Target, an HdeA/HdeB family protein from Qipengyuania (possibly a single domain of it): MNKSSFSVAALAIASIATSPLAAKESENEKSMRQIAECGYVIYQVEREGIALEYGAETWDSIVSQVSQGTGLEARPYLEMAQAKYKRMERKMGADYTFERLKKRALECNAQL

Starting nanobody (VHH): EVQLVESGGGLVQAGGSLRLSCVASGIPLGRYSNAWYRQPPGNERDWVATISSLGTNYADSVKGRFTVSRDNAKNTLYLQMNSLEPEDTATYYCWDLYEVIWGQGTLVTVSS

The two are predicted to dock like this:
């Protein structure tokens, strides 16, 4: 595997693995939610034609690794991400929302 | 407009085979994550299989019998179902993880 996949998997694993039983489950859910949102925003930005240093294929690998490592499905967290940005679009408009998606995508990639 | 349309369901005897198709329009299917879910009558939707950047992954109940694949030239996701059992009776749904959309479903009935 190339270094970007290993780097993000290591960061996600470290985030997941730090806690007592109850807190560990909360940490896993937080990690899955954050990683799924990154996958979502990277995909949304890439599909609009913007080239990113780490694209949707890289983030799909990361989402899949975290899902496998935690045993959590990514689907509910992807639904949460979609709902967040669709609500933002209704309230703030499409241009504002896309700028926020781009900003979030860059923040996600800065973690790698 | 983005749509996923499933087909290939029907009535089949136990031990038989079916191949389900999911044709995407409005988006290209790529090397990103797509999944099959199924909803047995009167029950919640259950995950069946995912094809992702890491390859394929399956629910324990279908491992060795079902195979998920994609044909990007035809913009189609497939589910090959072999050695079907009555417990496989369900409406089967295609899911695109990052577009966060479902198809309308195709009914599979496995008779004993």

The site was an almost entirely helical surface, running from target G39 to Q82. Target Y40, Y43 and L78 offered nonpolar surface among charged residues such as R47, D60, R75 and E79. All three CDRs and part of the nanobody framework made contact. Residues are numbered sequentially along each chain, not by an antibody scheme.

All structures and binding changes were computed, reflecting how each variant's interface was judged in prediction, and none was measured. Each variant carried one substitution and was compared with the template, the best design up to that point.

With Y98F in CDR3, the modelled interface deteriorated. The tyrosine had rested against target G39, Y43, D60 and L78, hydrogen bonding to D60 and, through its backbone, to Q44. Phenylalanine kept the packing but made neither bond, and binder S53 also lost its bonds to target D60. The hydroxyl probably helped to anchor the ring.

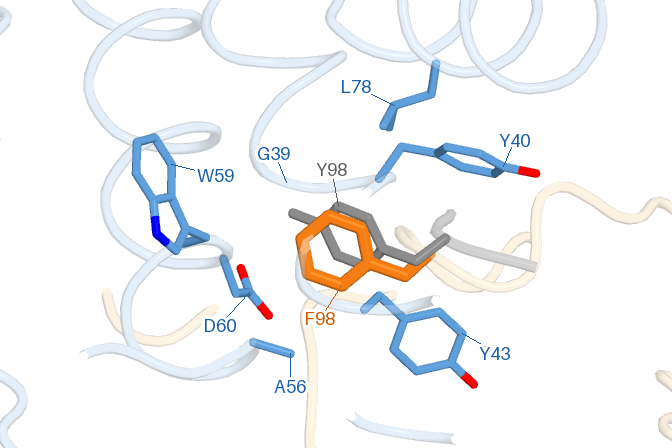
Y98F near target G39, Y43, D60 and L78, with the old side chain in gray, the new one in orange and target residues in blue. The close-ups each come from a single predicted structure, whose polar contacts are dashed; a bond that most other predictions lack is treated as absent in the text.

S53K in CDR2 came out behind in the prediction. Lysine gave up the serine's hydrogen bonds to target D60 for a salt bridge with E57, while binder L54 lost contact with target S64 and Q65. The new charge pair apparently did not repay the displacement of the loop.

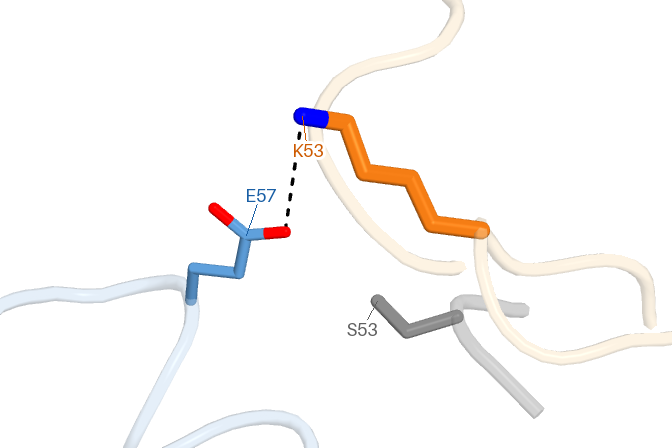
S53K and target E57, with the old binder laid onto the new pose.

Y32T in CDR1 improved the modelled interface and became the template. Tyrosine had touched target Y43, A56 and E57 and hydrogen bonded to E46, whereas threonine lay against A56 and D60. Binder S53 lost its bonds to target D60 as well. The smaller residue may have seated more easily, although the contacts alone did not explain the gain.

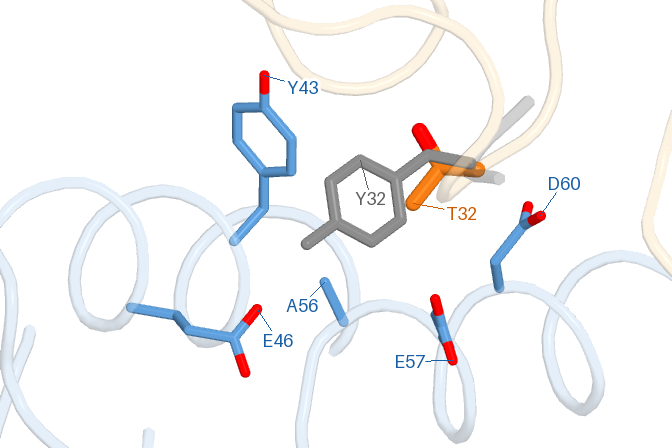
Y32T with target Y43, E46, A56, E57 and D60.

Y98F, repeated on the T32 template, fell behind in the prediction. The ring reached target W59 and V63, but the hydrogen bonds to D60 and Q44 were again absent, and binder T32 lost touch with target A56. Broader nonpolar contact did not seem to replace the polar anchoring.

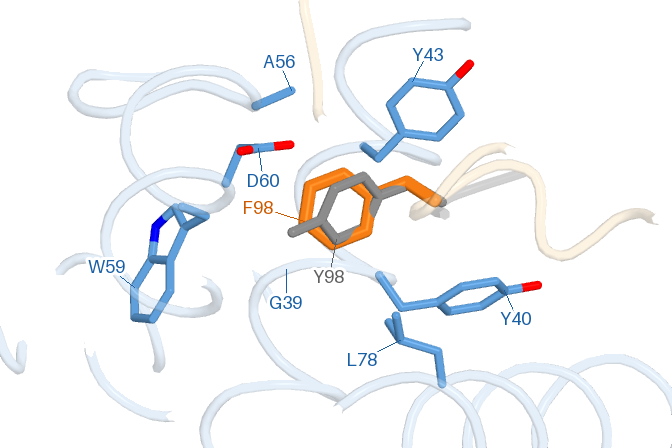
Y98F on the T32 template, with target Y43, W59, D60 and L78.

E99Y in CDR3 caused the modelled interface to deteriorate sharply. Glutamate had formed a salt bridge with target R47, a hydrogen bond to Y43 and a backbone bond to Q82. The variant could not be placed reliably, so its contacts were unknown, but a rigid aromatic ring may have been too bulky here.

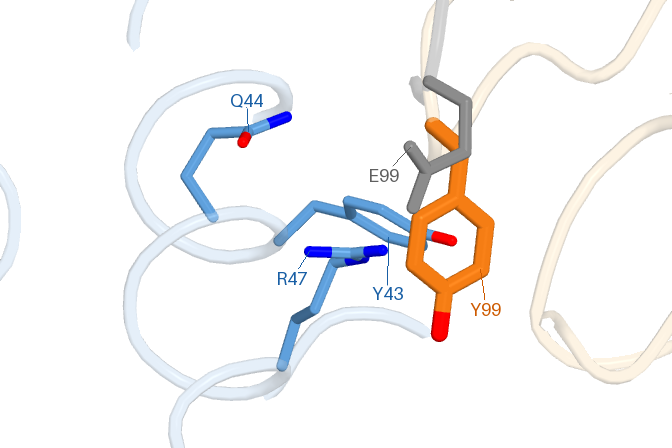
E99Y laid onto the earlier design's pose, with target Y43, Q44 and R47.

S33H in CDR1 came out far behind in the prediction. Serine had hydrogen bonded to target D60 through both side chain and backbone. The histidine variant gave no trustworthy binding arrangement, possibly because an imidazole could not fit where the short hydroxyl side chain had approached the carboxylate.

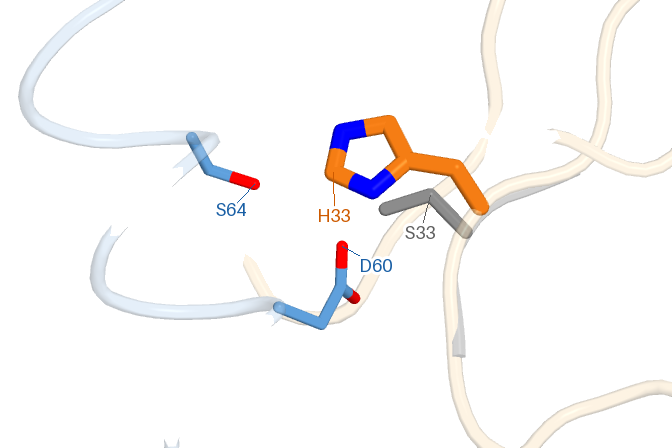
S33H with target D60 and S64.

L97H in CDR3 improved the modelled interface greatly and was carried forward with T32. Histidine lay against target L78, just as leucine had. Elsewhere, binder S53 gained a backbone hydrogen bond to target D60 and a bond to the backbone of S61, while binder V100 lost its backbone bond to target Q82. A more polar residue may have suited the nearby acidic D60, but the contacts at position 97 did not account for the gain.

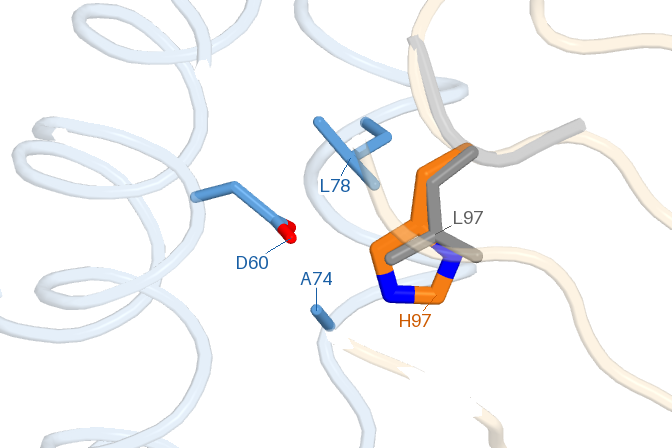
L97H with target D60, A74 and L78.

E99L left the modelled interface essentially unchanged, and the template kept glutamate. Leucine lost the salt bridge to target R47 and the hydrogen bond to Y43, yet still leaned on Y43 and kept the backbone bond to Q82. The charge thus appeared dispensable, which pointed to size or shape as the earlier problem with tyrosine.

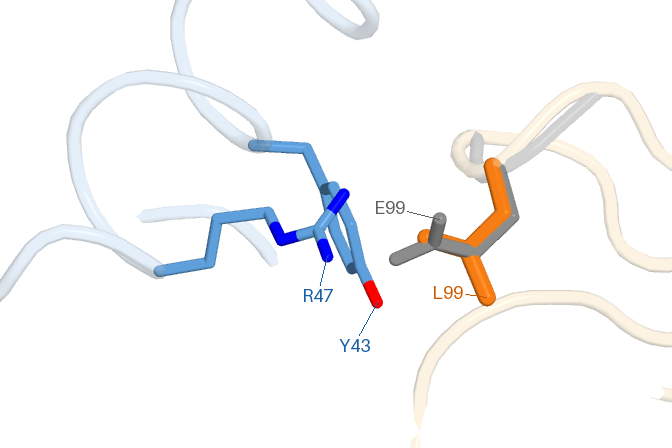
E99L with target Y43 and R47.

L54E in CDR2 came out level with the template in the prediction and was not retained. Glutamate preserved the leucine's contacts with target S64 and Q65 and added a hydrogen bond to S61, while binder S53 lost its backbone bond to target D60. This polar patch seemed to accept a charged side chain as readily as a nonpolar one.

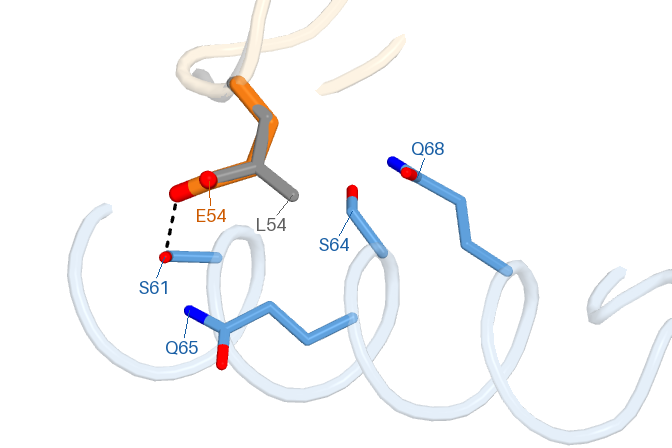
L54E with target S61, S64, Q65 and Q68.

L54N likewise made little difference to the modelled interface, so leucine stayed. The shorter asparagine hydrogen bonded to target S61 but no longer reached S64 or Q65, and binder S53 lost its bond to the target S61 backbone. Position 54 appeared tolerant, with no single contact essential.

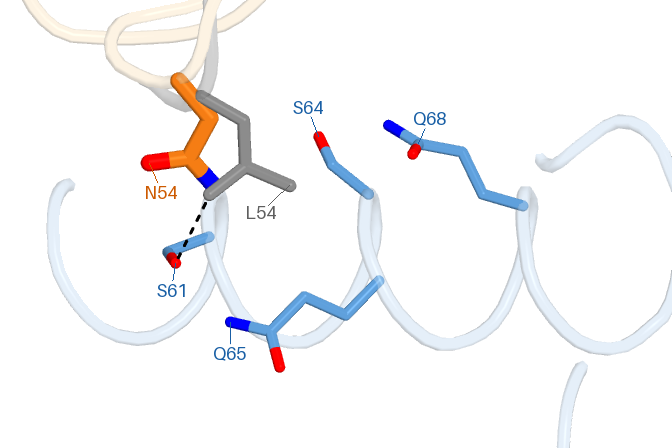
L54N with target S61, S64, Q65 and Q68.

With Y98W, the modelled interface deteriorated markedly. Tryptophan kept the tyrosine's contacts, including hydrogen bonds to target D60 and Q44, and extended to Y40 and V63. However, binder T32 lost contact with target A56 and D60, and binder S33 lost its backbone bond to target D60. The larger ring probably pushed CDR1 away, so bonding to D60 was not sufficient by itself.

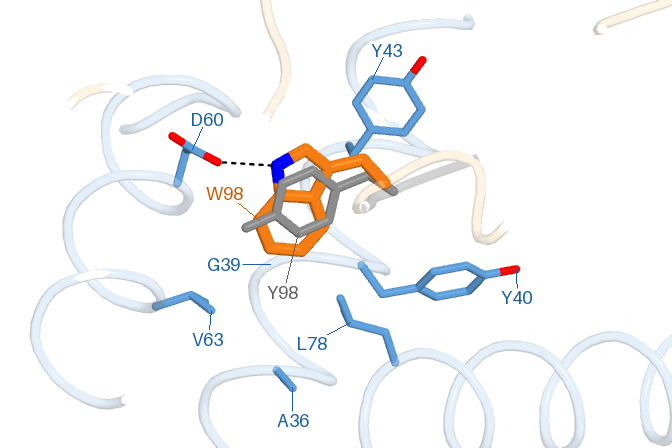
Y98W with target G39, Y40, Y43, D60, V63 and L78.

Y98I also finished far behind in the prediction. Isoleucine touched only target Y43 and D60, losing G39, L78 and both hydrogen bonds, and binder T32 again came away from the target. New bonds elsewhere, including one from binder H97 to target D60, did not compensate. The short, branched side chain probably underfilled the space that tyrosine had occupied.

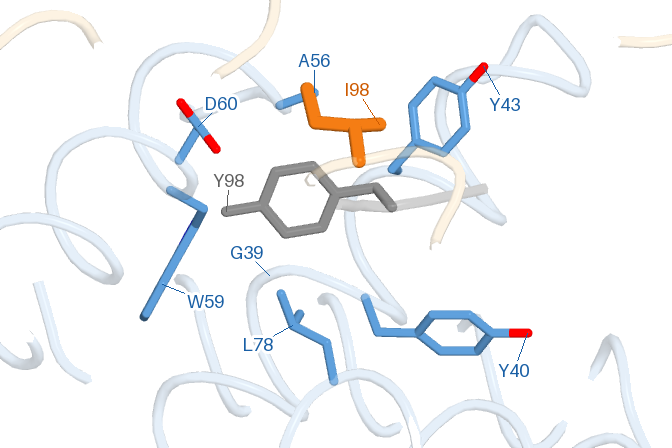
Y98I with target G39, Y43, D60 and L78.

W95Q in CDR3 produced a large deterioration of the modelled interface. The indole had lain against target R75 and E79, whereas glutamine offered only a hydrogen bond to R75. Binder framework residue Y37 also lost its bond to target E73. A broad aromatic face can cover the long side chains of arginine and glutamate, and a polar contact was apparently a poor replacement.

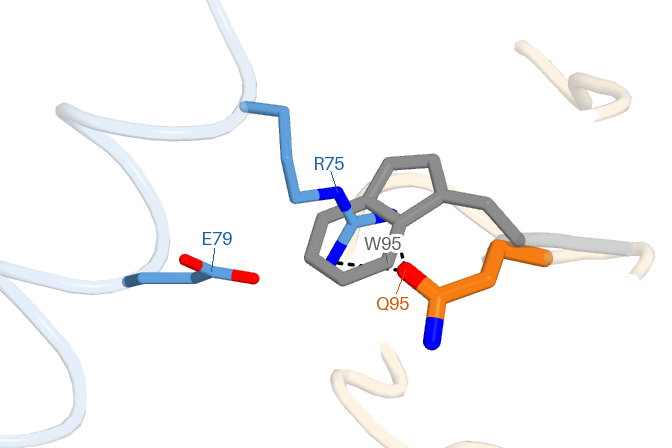
W95Q with target R75 and E79.

Y98F, now on the template carrying T32 and H97, came out far behind in the prediction. Phenylalanine added contacts with target A56, W59 and V63 and this time kept the backbone bond to Q44. It still could not hydrogen bond to target D60, and binder S53 lost its bonds to target D60 and S61. The missing bond from the hydroxyl was common to all three phenylalanine variants, supporting its importance.

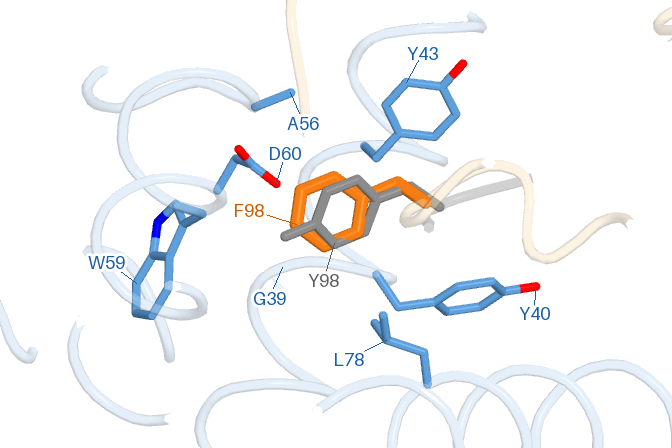
Y98F on the T32 and H97 template, with target Y43, A56, W59, D60 and L78.

N57F in CDR2 neither improved nor worsened the modelled interface appreciably, and was not kept. Asparagine had only grazed target Q68, while phenylalanine settled against it. Extra contact with a flexible polar side chain at the edge of the site was apparently worth little.

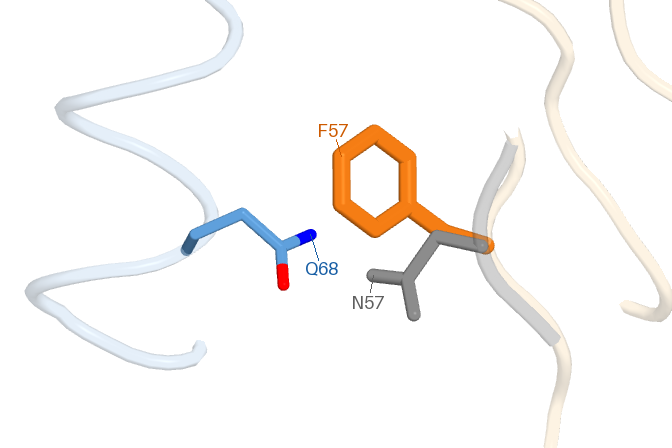
N57F with target Q68.

H97N was about even with the template in the prediction, and histidine remained. Asparagine maintained the contact with target L78, and binder G26 gained a backbone bond to target R47. The imidazole therefore seemed unnecessary, and the advantage over leucine may have come from polarity, which both residues shared.

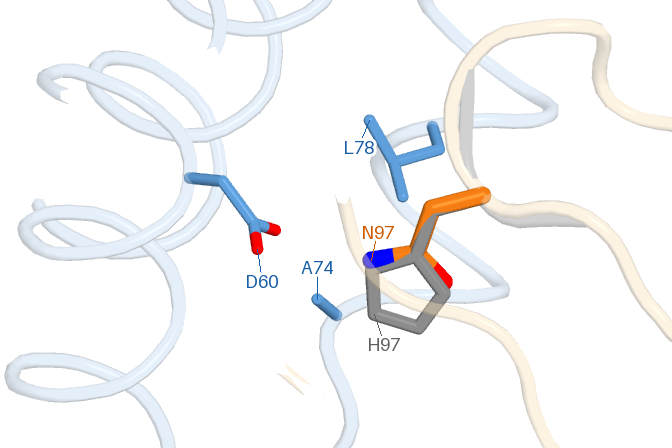
H97N with target D60, A74 and L78.

The best design overall carried Y32T and L97H. It came out far ahead of the starting nanobody in the prediction, and its interface was modelled with confidence.

Final sequence: EVQLVESGGGLVQAGGSLRLSCVASGIPLGRTSNAWYRQPPGNERDWVATISSLGTNYADSVKGRFTVSRDNAKNTLYLQMNSLEPEDTATYYCWDHYEVIWGQGTLVTVSS

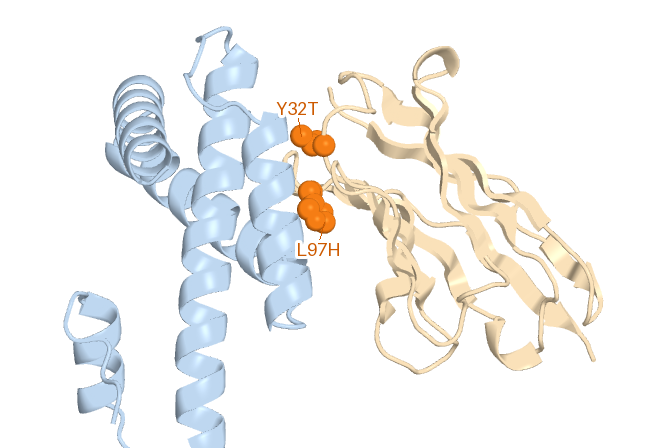
The final complex, with the target in pale blue, the binder in pale orange and the side chains that differ from the start as orange spheres.

For this target, the predictions favored an interface built on two CDR3 aromatics. Binder position 98 needed tyrosine, whose ring fitted among target G39, Y43 and L78 while its hydroxyl reached D60. Removing the hydroxyl, enlarging the ring and using a shorter aliphatic residue were all disfavored. Binder position 95 called for the broad face of tryptophan over target R75 and E79. Binder Y37, V100 and W102 also contacted this side of the site, but were not varied.

Around target D60, the predictions favored small hydroxyl-bearing residues at binder positions 32, 33 and 53, where tyrosine, histidine and lysine, respectively, fared worse. Binder position 97, beside target L78, did best with a polar residue, either histidine or asparagine. Binder position 99 accepted glutamate or leucine against target Y43 but not tyrosine, while positions 54 and 57 tolerated every substitution tried. The changes to avoid were added bulk near target D60 and Y43, and any trade of the fit at binder Y98 or W95 for additional contacts elsewhere.